# Mutating a minibinder against 4-hydroxybenzoyl-CoA thioesterase

The target is 4-hydroxybenzoyl-CoA thioesterase from Intrasporangiaceae.

Target sequence: MSFSYPVAVKFSEIDLAGVVFNSHYLTWCEDAKMAFLESVGYGPYWFTDHGRLGLVRHAEIDWTASLKPLDHADIRVSVDRLGTSSFSLRHEIWRRGEEPLLAATCVITYVWFDTAAGAKSELDPSFRAALEQSVGEAAPA

Starting minibinder: MNPYIELFKRMGEEVEEAIEEGSDNAFYYFQQLFSLFFQLVDDEDSDLTEEDIEEMREYMRELFRKFKKYMKKQRKLQ

Co-folded model of the target and the binder:
Amino acid sequence: MSFSYPVAVKFSEIDLAGVVFNSHYLTWCEDAKMAFLESVGYGPYWFTDHGRLGLVRHAEIDWTASLKPLDHADIRVSVDRLGTSSFSLRHEIWRRGEEPLLAATCVITYVWFDTAAGAKSELDPSFRAALEQSVGEAAPA
Amino acid sequence: MNPYIELFKRMGEEVEEAIEEGSDNAFYYFQQLFSLFFQLVDDEDSDLTEEDIEEMREYMRELFRKFKKYMKKQRKLQ
């Protein structure tokens, strides 16, 4: 079962909406990531209680259709890759309509960070297991 | 003054403001600041000294302590 996070595209004159188009996508993806992780038991309170962060290390964005102000979209989140100290999430941004249209695909790699150590660390085994088990599109053996 | 340190400090002030105001964006801005830090530490062209890096690291630890306290308050209000 895929996870989906709804967003509404707004056109506003704010400093954050300035020149950088990528920052809007990163904001949406971060919101979708946190909602997805919460849905599998790893919400923001878990991260703060255990002193963990998933920090953006790399992002790739591929645009295939336009999103305009007042459009509605769904961000479908899935696990793309699990590493030793990192994980990647695939965010497919689907514009709503009679036939949903893929507008963008964002693959973002997060590095596991231990705030007490002030350094990168290996994924907590329970976190890794949750990602492996929760993804409806995980490739069966 | 290294312009990346100026940028880092300005972003840190935005995070502190978001925490004090109880903004839903506090967590997002907090993570963006940490991501910027690790990108700058890995960038040989940033010209950050070890003293700069340690000062930024200590600031991030202080900011995390404030954010953790904020999150505990939010949890109790629920």

Nothing here was measured: every structure and every effect on binding is a computed prediction.

1. What do Q31R and F67Q together do to binding? In the starting design, our first incumbent, Gln31 hydrogen-bonds to target Glu30 and Phe67 rests against target Thr48. Predicted binding becomes weaker. The mutant has no reliable placement on the target, so its contacts cannot show which mutation is responsible, and the starting design stays.

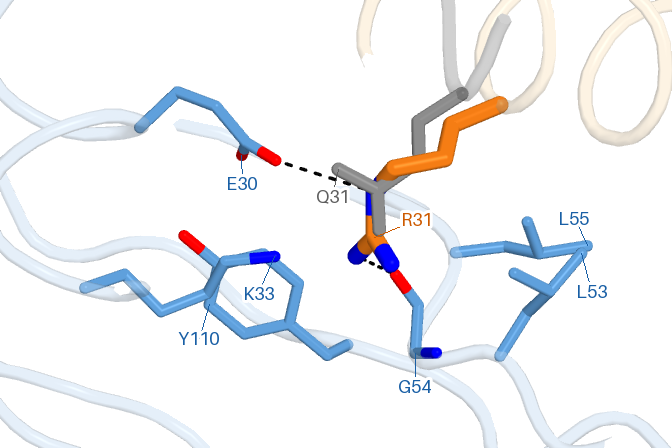
Q31R near target Glu30, Lys33 and Leu53, with the old side chain in gray, the new one in orange and target residues in blue. These views use one predicted model apiece and draw its polar contacts as dashes; the discussion ignores those that don't recur across predictions.

2. Good or bad for binding: F27R, F30N, Q32F and Q78D? Binder Phe27 lies against target Met34 and Pro44, and Phe30 against target Leu53. Gln32 has no lasting contact, while the terminal Gln78 leans on target Tyr45 and hydrogen-bonds to it. Neither good nor bad, the prediction says, and the incumbent stays. Arg27 keeps Met34 and adds a salt bridge to target Asp31, Asn30 only grazes Leu53, and Asp78 keeps the hydrogen bond. Binder Gln31 switches from target Glu30 to the backbone of Gly54, and binder Phe37 meets target Phe113. The new contacts may offset the lost hydrophobic packing.

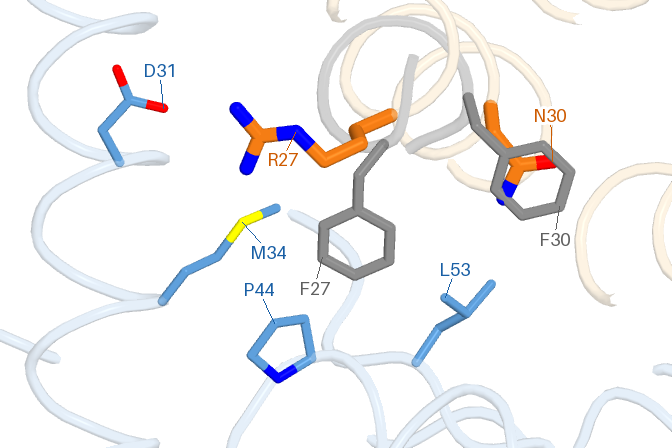
F27R and F30N with target Asp31, Met34, Pro44 and Leu53.

3. Do K68P and R75Q, both in helix 3, compromise binding? Binder Lys68 brushes target Thr48 and Asp49. Arg75 lies against target Tyr45, makes a backbone hydrogen bond with it and forms a salt bridge with Asp49. Yes, predicted binding is compromised, and no convincing complex emerges. Either mutation could be the cause: proline tends to break helices, and glutamine lacks the charge for a salt bridge.

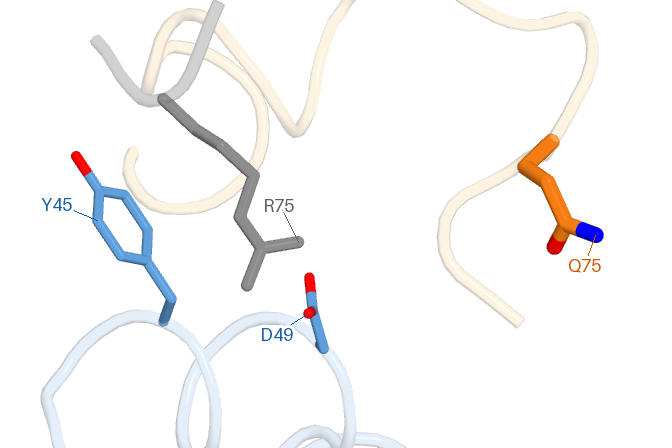
R75Q, laid onto the incumbent's pose, beside target Tyr45 and Asp49.

4. Does the mutant with S35G and F64V enhance binding? Ser35, in binder helix 2, skims target Leu55 and Val56, while Phe64, in helix 3, presses on target Thr48, Gly51 and Thr115. Yes, it enhances modelled binding and becomes the incumbent. Gly35 and Val64 make only glancing contacts, with Leu55 and Thr115 respectively. Elsewhere, binder Phe27 and Gln31 gain target Leu53 and binder Phe34 gains Thr115, although binder Asp42 loses its salt bridge to target Arg57. Removing bulk at one or both positions may let helix 2 settle more snugly.

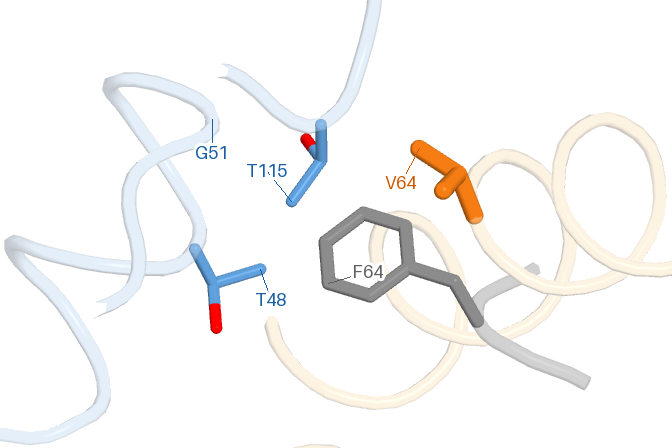
F64V with target Thr48, Gly51 and Thr115.

5. What consequence do Y28F and R75Q have for binding? Binder Tyr28 just reaches target Glu30, and Arg75 still lies on target Tyr45 and pairs with Asp49. Binding is predicted to become far weaker, with no dependable bound arrangement. R75Q has now appeared in two losing mutants, which casts suspicion on the missing salt bridge, though losing the tyrosine hydroxyl may also count.

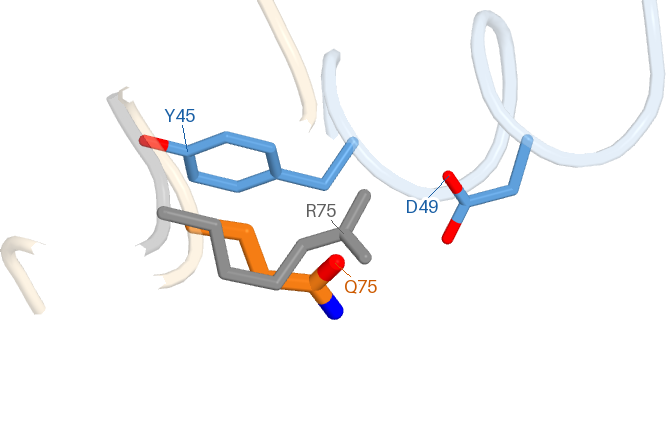
R75Q, superimposed on the incumbent's pose, with target Tyr45 and Asp49.

6. Are F27M and R75L good or bad for binding? Binder Phe27 sits in a hydrophobic patch of target Met34, Pro44, Phe47 and Leu53, and Arg75 holds target Tyr45 and Asp49. Very bad, according to the prediction, which leaves the binder's position uncertain. Position 27 accepted arginine in mutant 2, so Arg75 is the likelier loss: leucine could cover a tyrosine ring, but cannot pair with an aspartate.

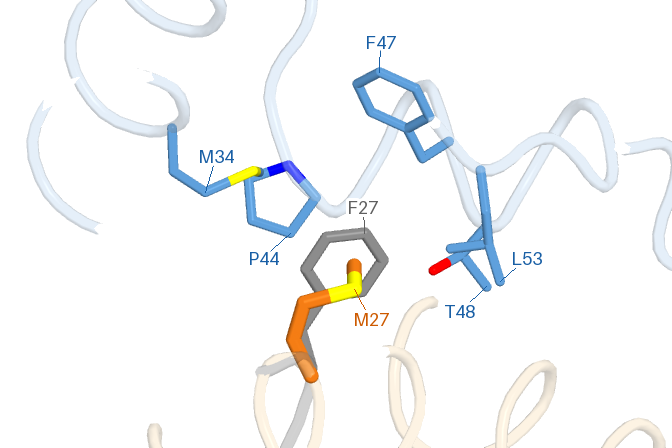
F27M, laid onto the incumbent's pose, among target Met34, Pro44, Phe47 and Leu53.

7. Is binding compromised by Y28T, F30A, Q74H and R75N? Binder Tyr28 grazes target Glu30, Phe30 covers target Leu53, and Gln74 and Arg75 both rest on target Tyr45, with Arg75 also bridging to Asp49. Yes, computed binding is severely compromised, and there is no trustworthy complex to inspect. Losing Arg75 again fits the pattern, but shrinking two aromatic side chains in helix 2 could contribute too.

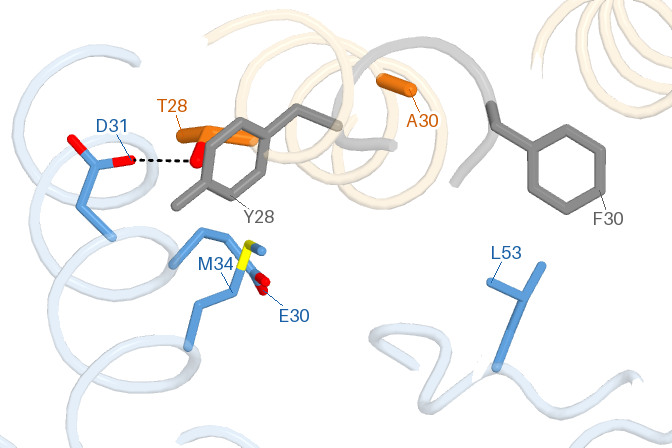
Y28T and F30A with target Glu30, Asp31, Met34 and Leu53.

8. Does pairing K68T with M71S enhance binding? Binder Lys68 lies along target Thr48, and Met71 nestles among target Pro44, Tyr45 and Thr48. No, it greatly reduces predicted binding, and the binder finds no clear seat. Both replacements are short, polar and less favorable in a helix, so helix 3 probably loses packing against this target helix. Their separate shares are unknown.

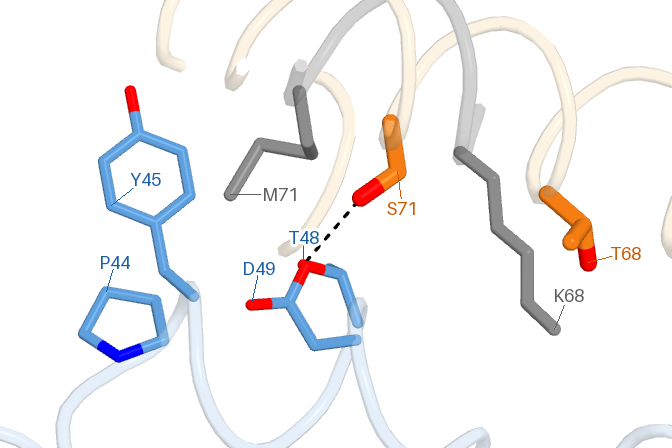
M71S and K68T with target Pro44, Tyr45, Thr48 and Asp49.

9. What does F38L alone do to binding? Phe38, in binder helix 2, contacts Leu55, Val111 and Phe113 on the target's strands. Predicted binding becomes stronger, and the mutation is carried forward. Leu38 keeps Leu55 and Phe113 and exchanges Val111 for target Lys120. Binder Gln31 slips off target Leu53, but helix 3 gains: the binder's own Arg57 hydrogen-bonds to the backbone of target Gly118, Met60 meets Phe113, and Val64 settles on target Thr115. A smaller side chain that is still hydrophobic seems to let that helix approach.

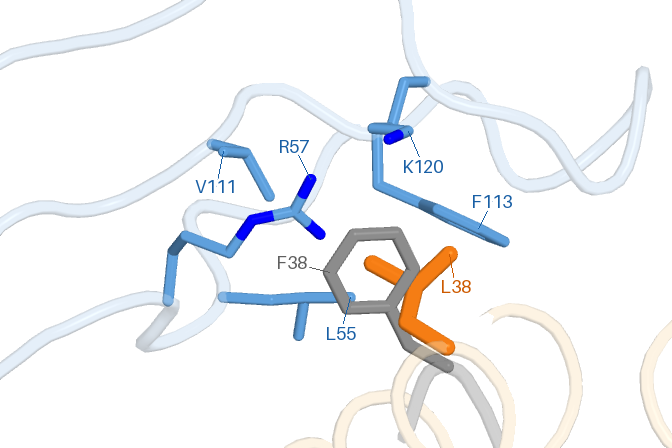
F38L with target Leu55, Val111, Phe113 and Lys120.

10. Good or bad for binding: K68Q? In the incumbent, Lys68 makes only light contact with target Thr48 and Asp49. Very bad for modelled binding, and the complex is no longer well defined. Such faint contacts do not explain so large an effect. One possibility is that a positive charge near Asp49 matters, which would fit the losing mutants with proline and threonine here too.

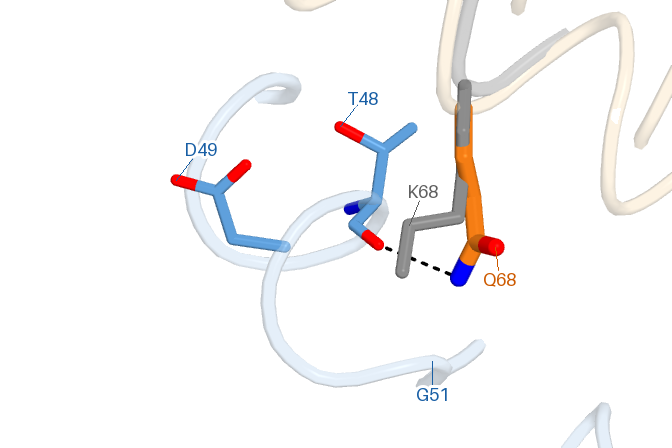
K68Q with target Thr48, Asp49 and Gly51.

11. Do D42E and L77K compromise binding? Asp42, in binder helix 2, scarcely reaches target Lys120, and Leu77, in helix 3, has no regular partner on the target. They don't; they strengthen predicted binding, and both join the incumbent. Glu42 forms salt bridges with target Arg57 and Lys120, while Lys77 stays off the interface and binder Leu38 loses target Leu55. Glutamate's extra methylene plausibly brings the charge within range of this basic pair, although D42E is not tested alone.

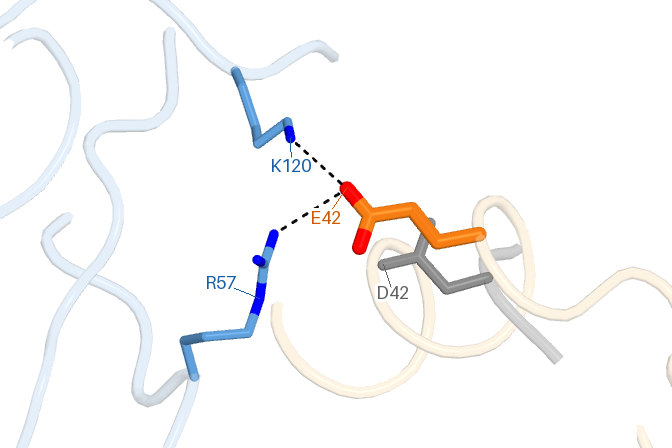
D42E with target Arg57 and Lys120.

12. Does the F30L mutant enhance binding? Phe30, in binder helix 2, rests on target Leu53. Yes, computed binding improves, making this the incumbent. Leu30 lies against target Phe47, which binder Phe27 and Val64 now reach too, and binder Gln31 regains Leu53. In exchange, binder Phe34 leaves Leu53 and Arg75 loses a backbone hydrogen bond with target Tyr45. The smaller leucine probably allows a hydrophobic cluster to close around Phe47.

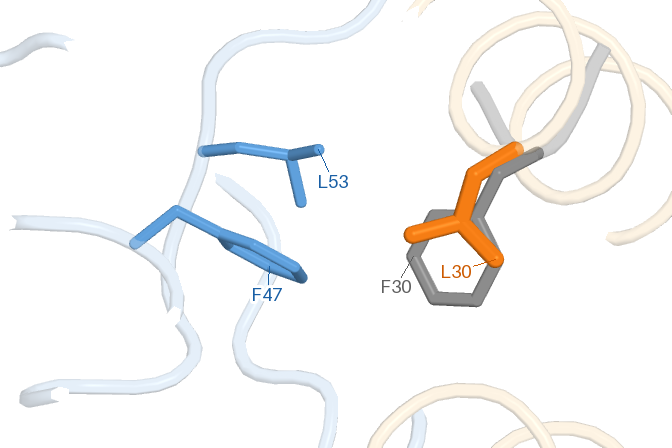
F30L with target Phe47 and Leu53.

13. What consequence does S46T have for binding? Ser46 sits in a binder loop with no consistent target contact. Essentially none: predicted binding is about the same, and the mutation is not kept. Threonine makes no lasting contact either, so its extra methyl group presumably has nothing to act on.

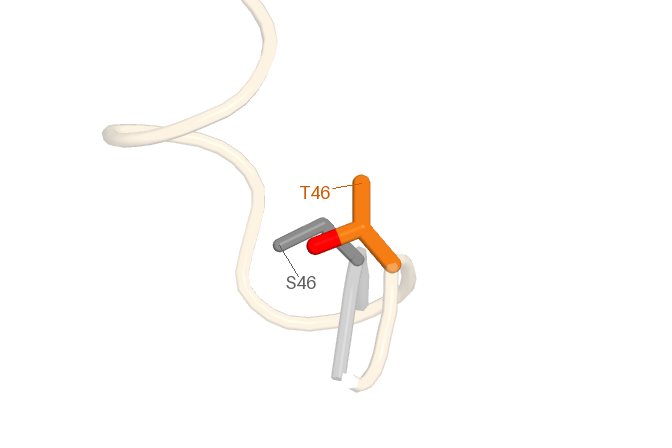
S46T, with no target residue near enough to draw.

14. Are Q31L and G35T good or bad for binding? Binder Gln31 now hydrogen-bonds to target Lys33 and leans on Leu53, while Gly35 skims target Leu55. Very bad, by the prediction. Leu31 keeps Leu53 but cannot make the hydrogen bond, and Thr35 brushes target Leu55 and Val56. A new hydrogen bond from binder Tyr28 to target Asp31 and the return of Phe34 to Leu53 do not compensate. Lys33 may need a polar partner, or the branched threonine may fit this stretch of helix poorly.

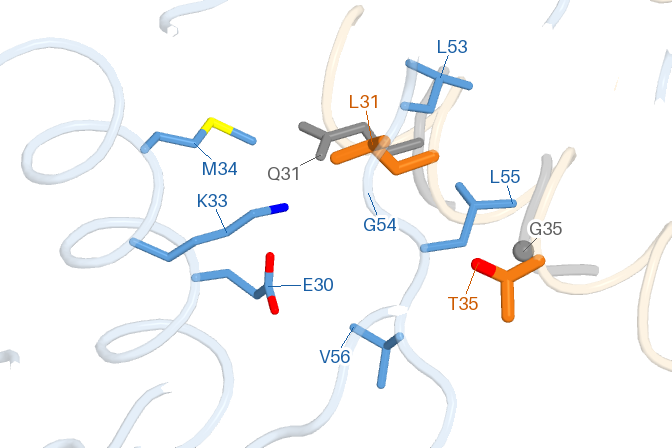
Q31L and G35T with target Lys33, Leu53, Leu55 and Val56.

15. Is binding compromised by E17R, Q31E, V41S and Y70F? Of these binder positions only Gln31 steadily engages the target, at Lys33 and Leu53. No, modelled binding is intact, though about level with the incumbent, which stays. Glu31 keeps Leu53 and forms a salt bridge with Lys33, but also sits near the like charge of target Glu30, so attraction and repulsion may cancel. Binder Phe34 picks up Leu53, and the other three new residues remain off the interface.

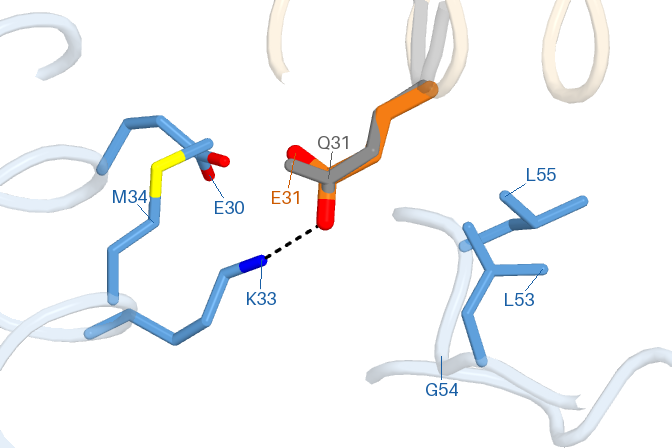
Q31E with target Glu30, Lys33 and Leu53.

16. Does combining L7E, N25K, G35A and Y70F enhance binding? Binder Gly35 lightly touches target Leu55, while Leu7, Asn25 and Tyr70 have no stable target contact. Yes, it enhances predicted binding, and all four are carried forward. Lys25 just reaches target Asp31, Ala35 grazes target Leu55 and Val56, and binder Leu38 gains packing against target Phe113. Alanine may steady helix 2 while staying small, and lysine may be drawn to Asp31, but these light contacts single out no mutation.

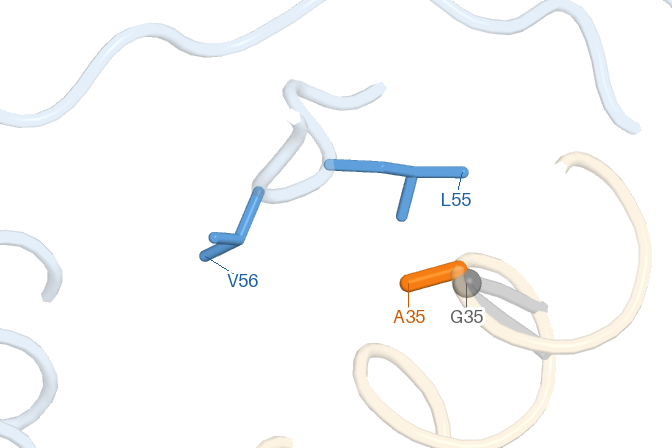
G35A with target Leu55 and Val56.

17. What does R10E do to binding? Arg10 lies in binder helix 1 and has no persistent contact with the target. Computed binding is essentially unchanged, and the incumbent stays. Glu10 finds no partner either, so the charge reversal is probably too remote to matter.

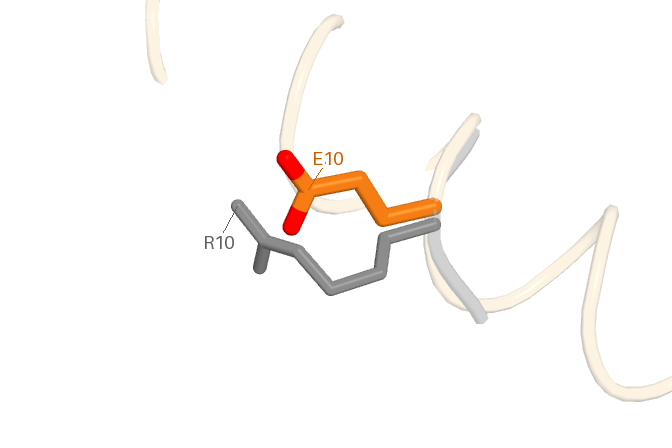
R10E, with no target residue close enough to show.

18. Good or bad for binding: E21N and D45E? Binder Glu21 is in helix 1 and Asp45 in a loop, both without regular target contacts. Neither good nor bad in the prediction, and the pair is not kept. The replacements also stay off the interface, which likely explains the indifference.

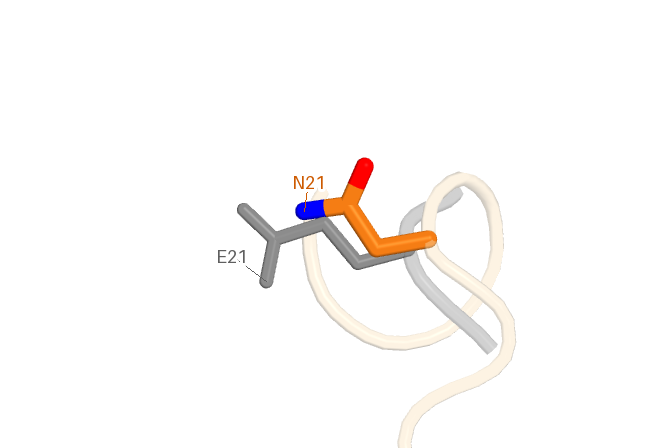
E21N, with no target residue within drawing distance.

The best design overall is mutant 16, with a confidently modelled interface and predicted binding far better than at the start. It carries L7E, N25K, F30L, S35A (by way of glycine), F38L, D42E, F64V, Y70F and L77K.

Final sequence: MNPYIEEFKRMGEEVEEAIEEGSDKAFYYLQQLFALFLQLVEDEDSDLTEEDIEEMREYMRELVRKFKKFMKKQRKKQ

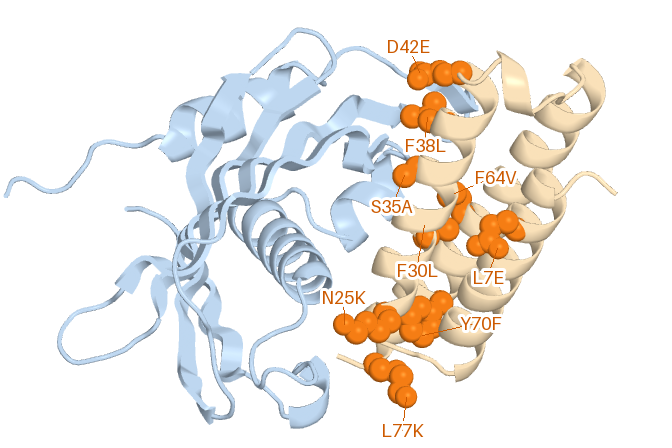
The whole final complex, with the target in pale blue, the binder in pale orange and side chains that differ from the start as orange spheres.

Against this target, the predictions favor a hydrophobic face built from binder helices 2 and 3. Binder Phe27, Leu30, Val64 and Phe67 surround target Phe47, with Tyr28 nearby on target Glu30 and Met34. Binder Phe34, Phe37, Leu38 and Met60 cover target Phe113, and Met71 lies among target Pro44, Tyr45 and Thr48. Bigger is not always better on this face: leucine beats phenylalanine at binder positions 30 and 38, while valine at 64 and glycine or alanine at 35 appear in winning combinations.

Around that core, the predictions favor long polar side chains: glutamine or glutamate at binder position 31 for target Lys33, glutamate at 42 for target Lys120, and Lys68 and Arg75 beside the target helix that carries Tyr45, Thr48 and Asp49. Binder Arg57 and Arg61 add hydrogen bonds to the target backbone at Gly118 and Ala116. Mutants confined to helix 1 and the loop at binder positions 45 and 46 make little difference.

The main thing to avoid is replacing binder Lys68 or Arg75. Every mutant that does so is predicted to bind worse, although only Lys68 is tested alone, and Arg75 ends up resting on Tyr45 without its earlier salt bridge. On the weaker evidence of combined mutations, the predictions also disfavor arginine or leucine at binder position 31, threonine at 35, and polar replacements for Phe67 and Met71.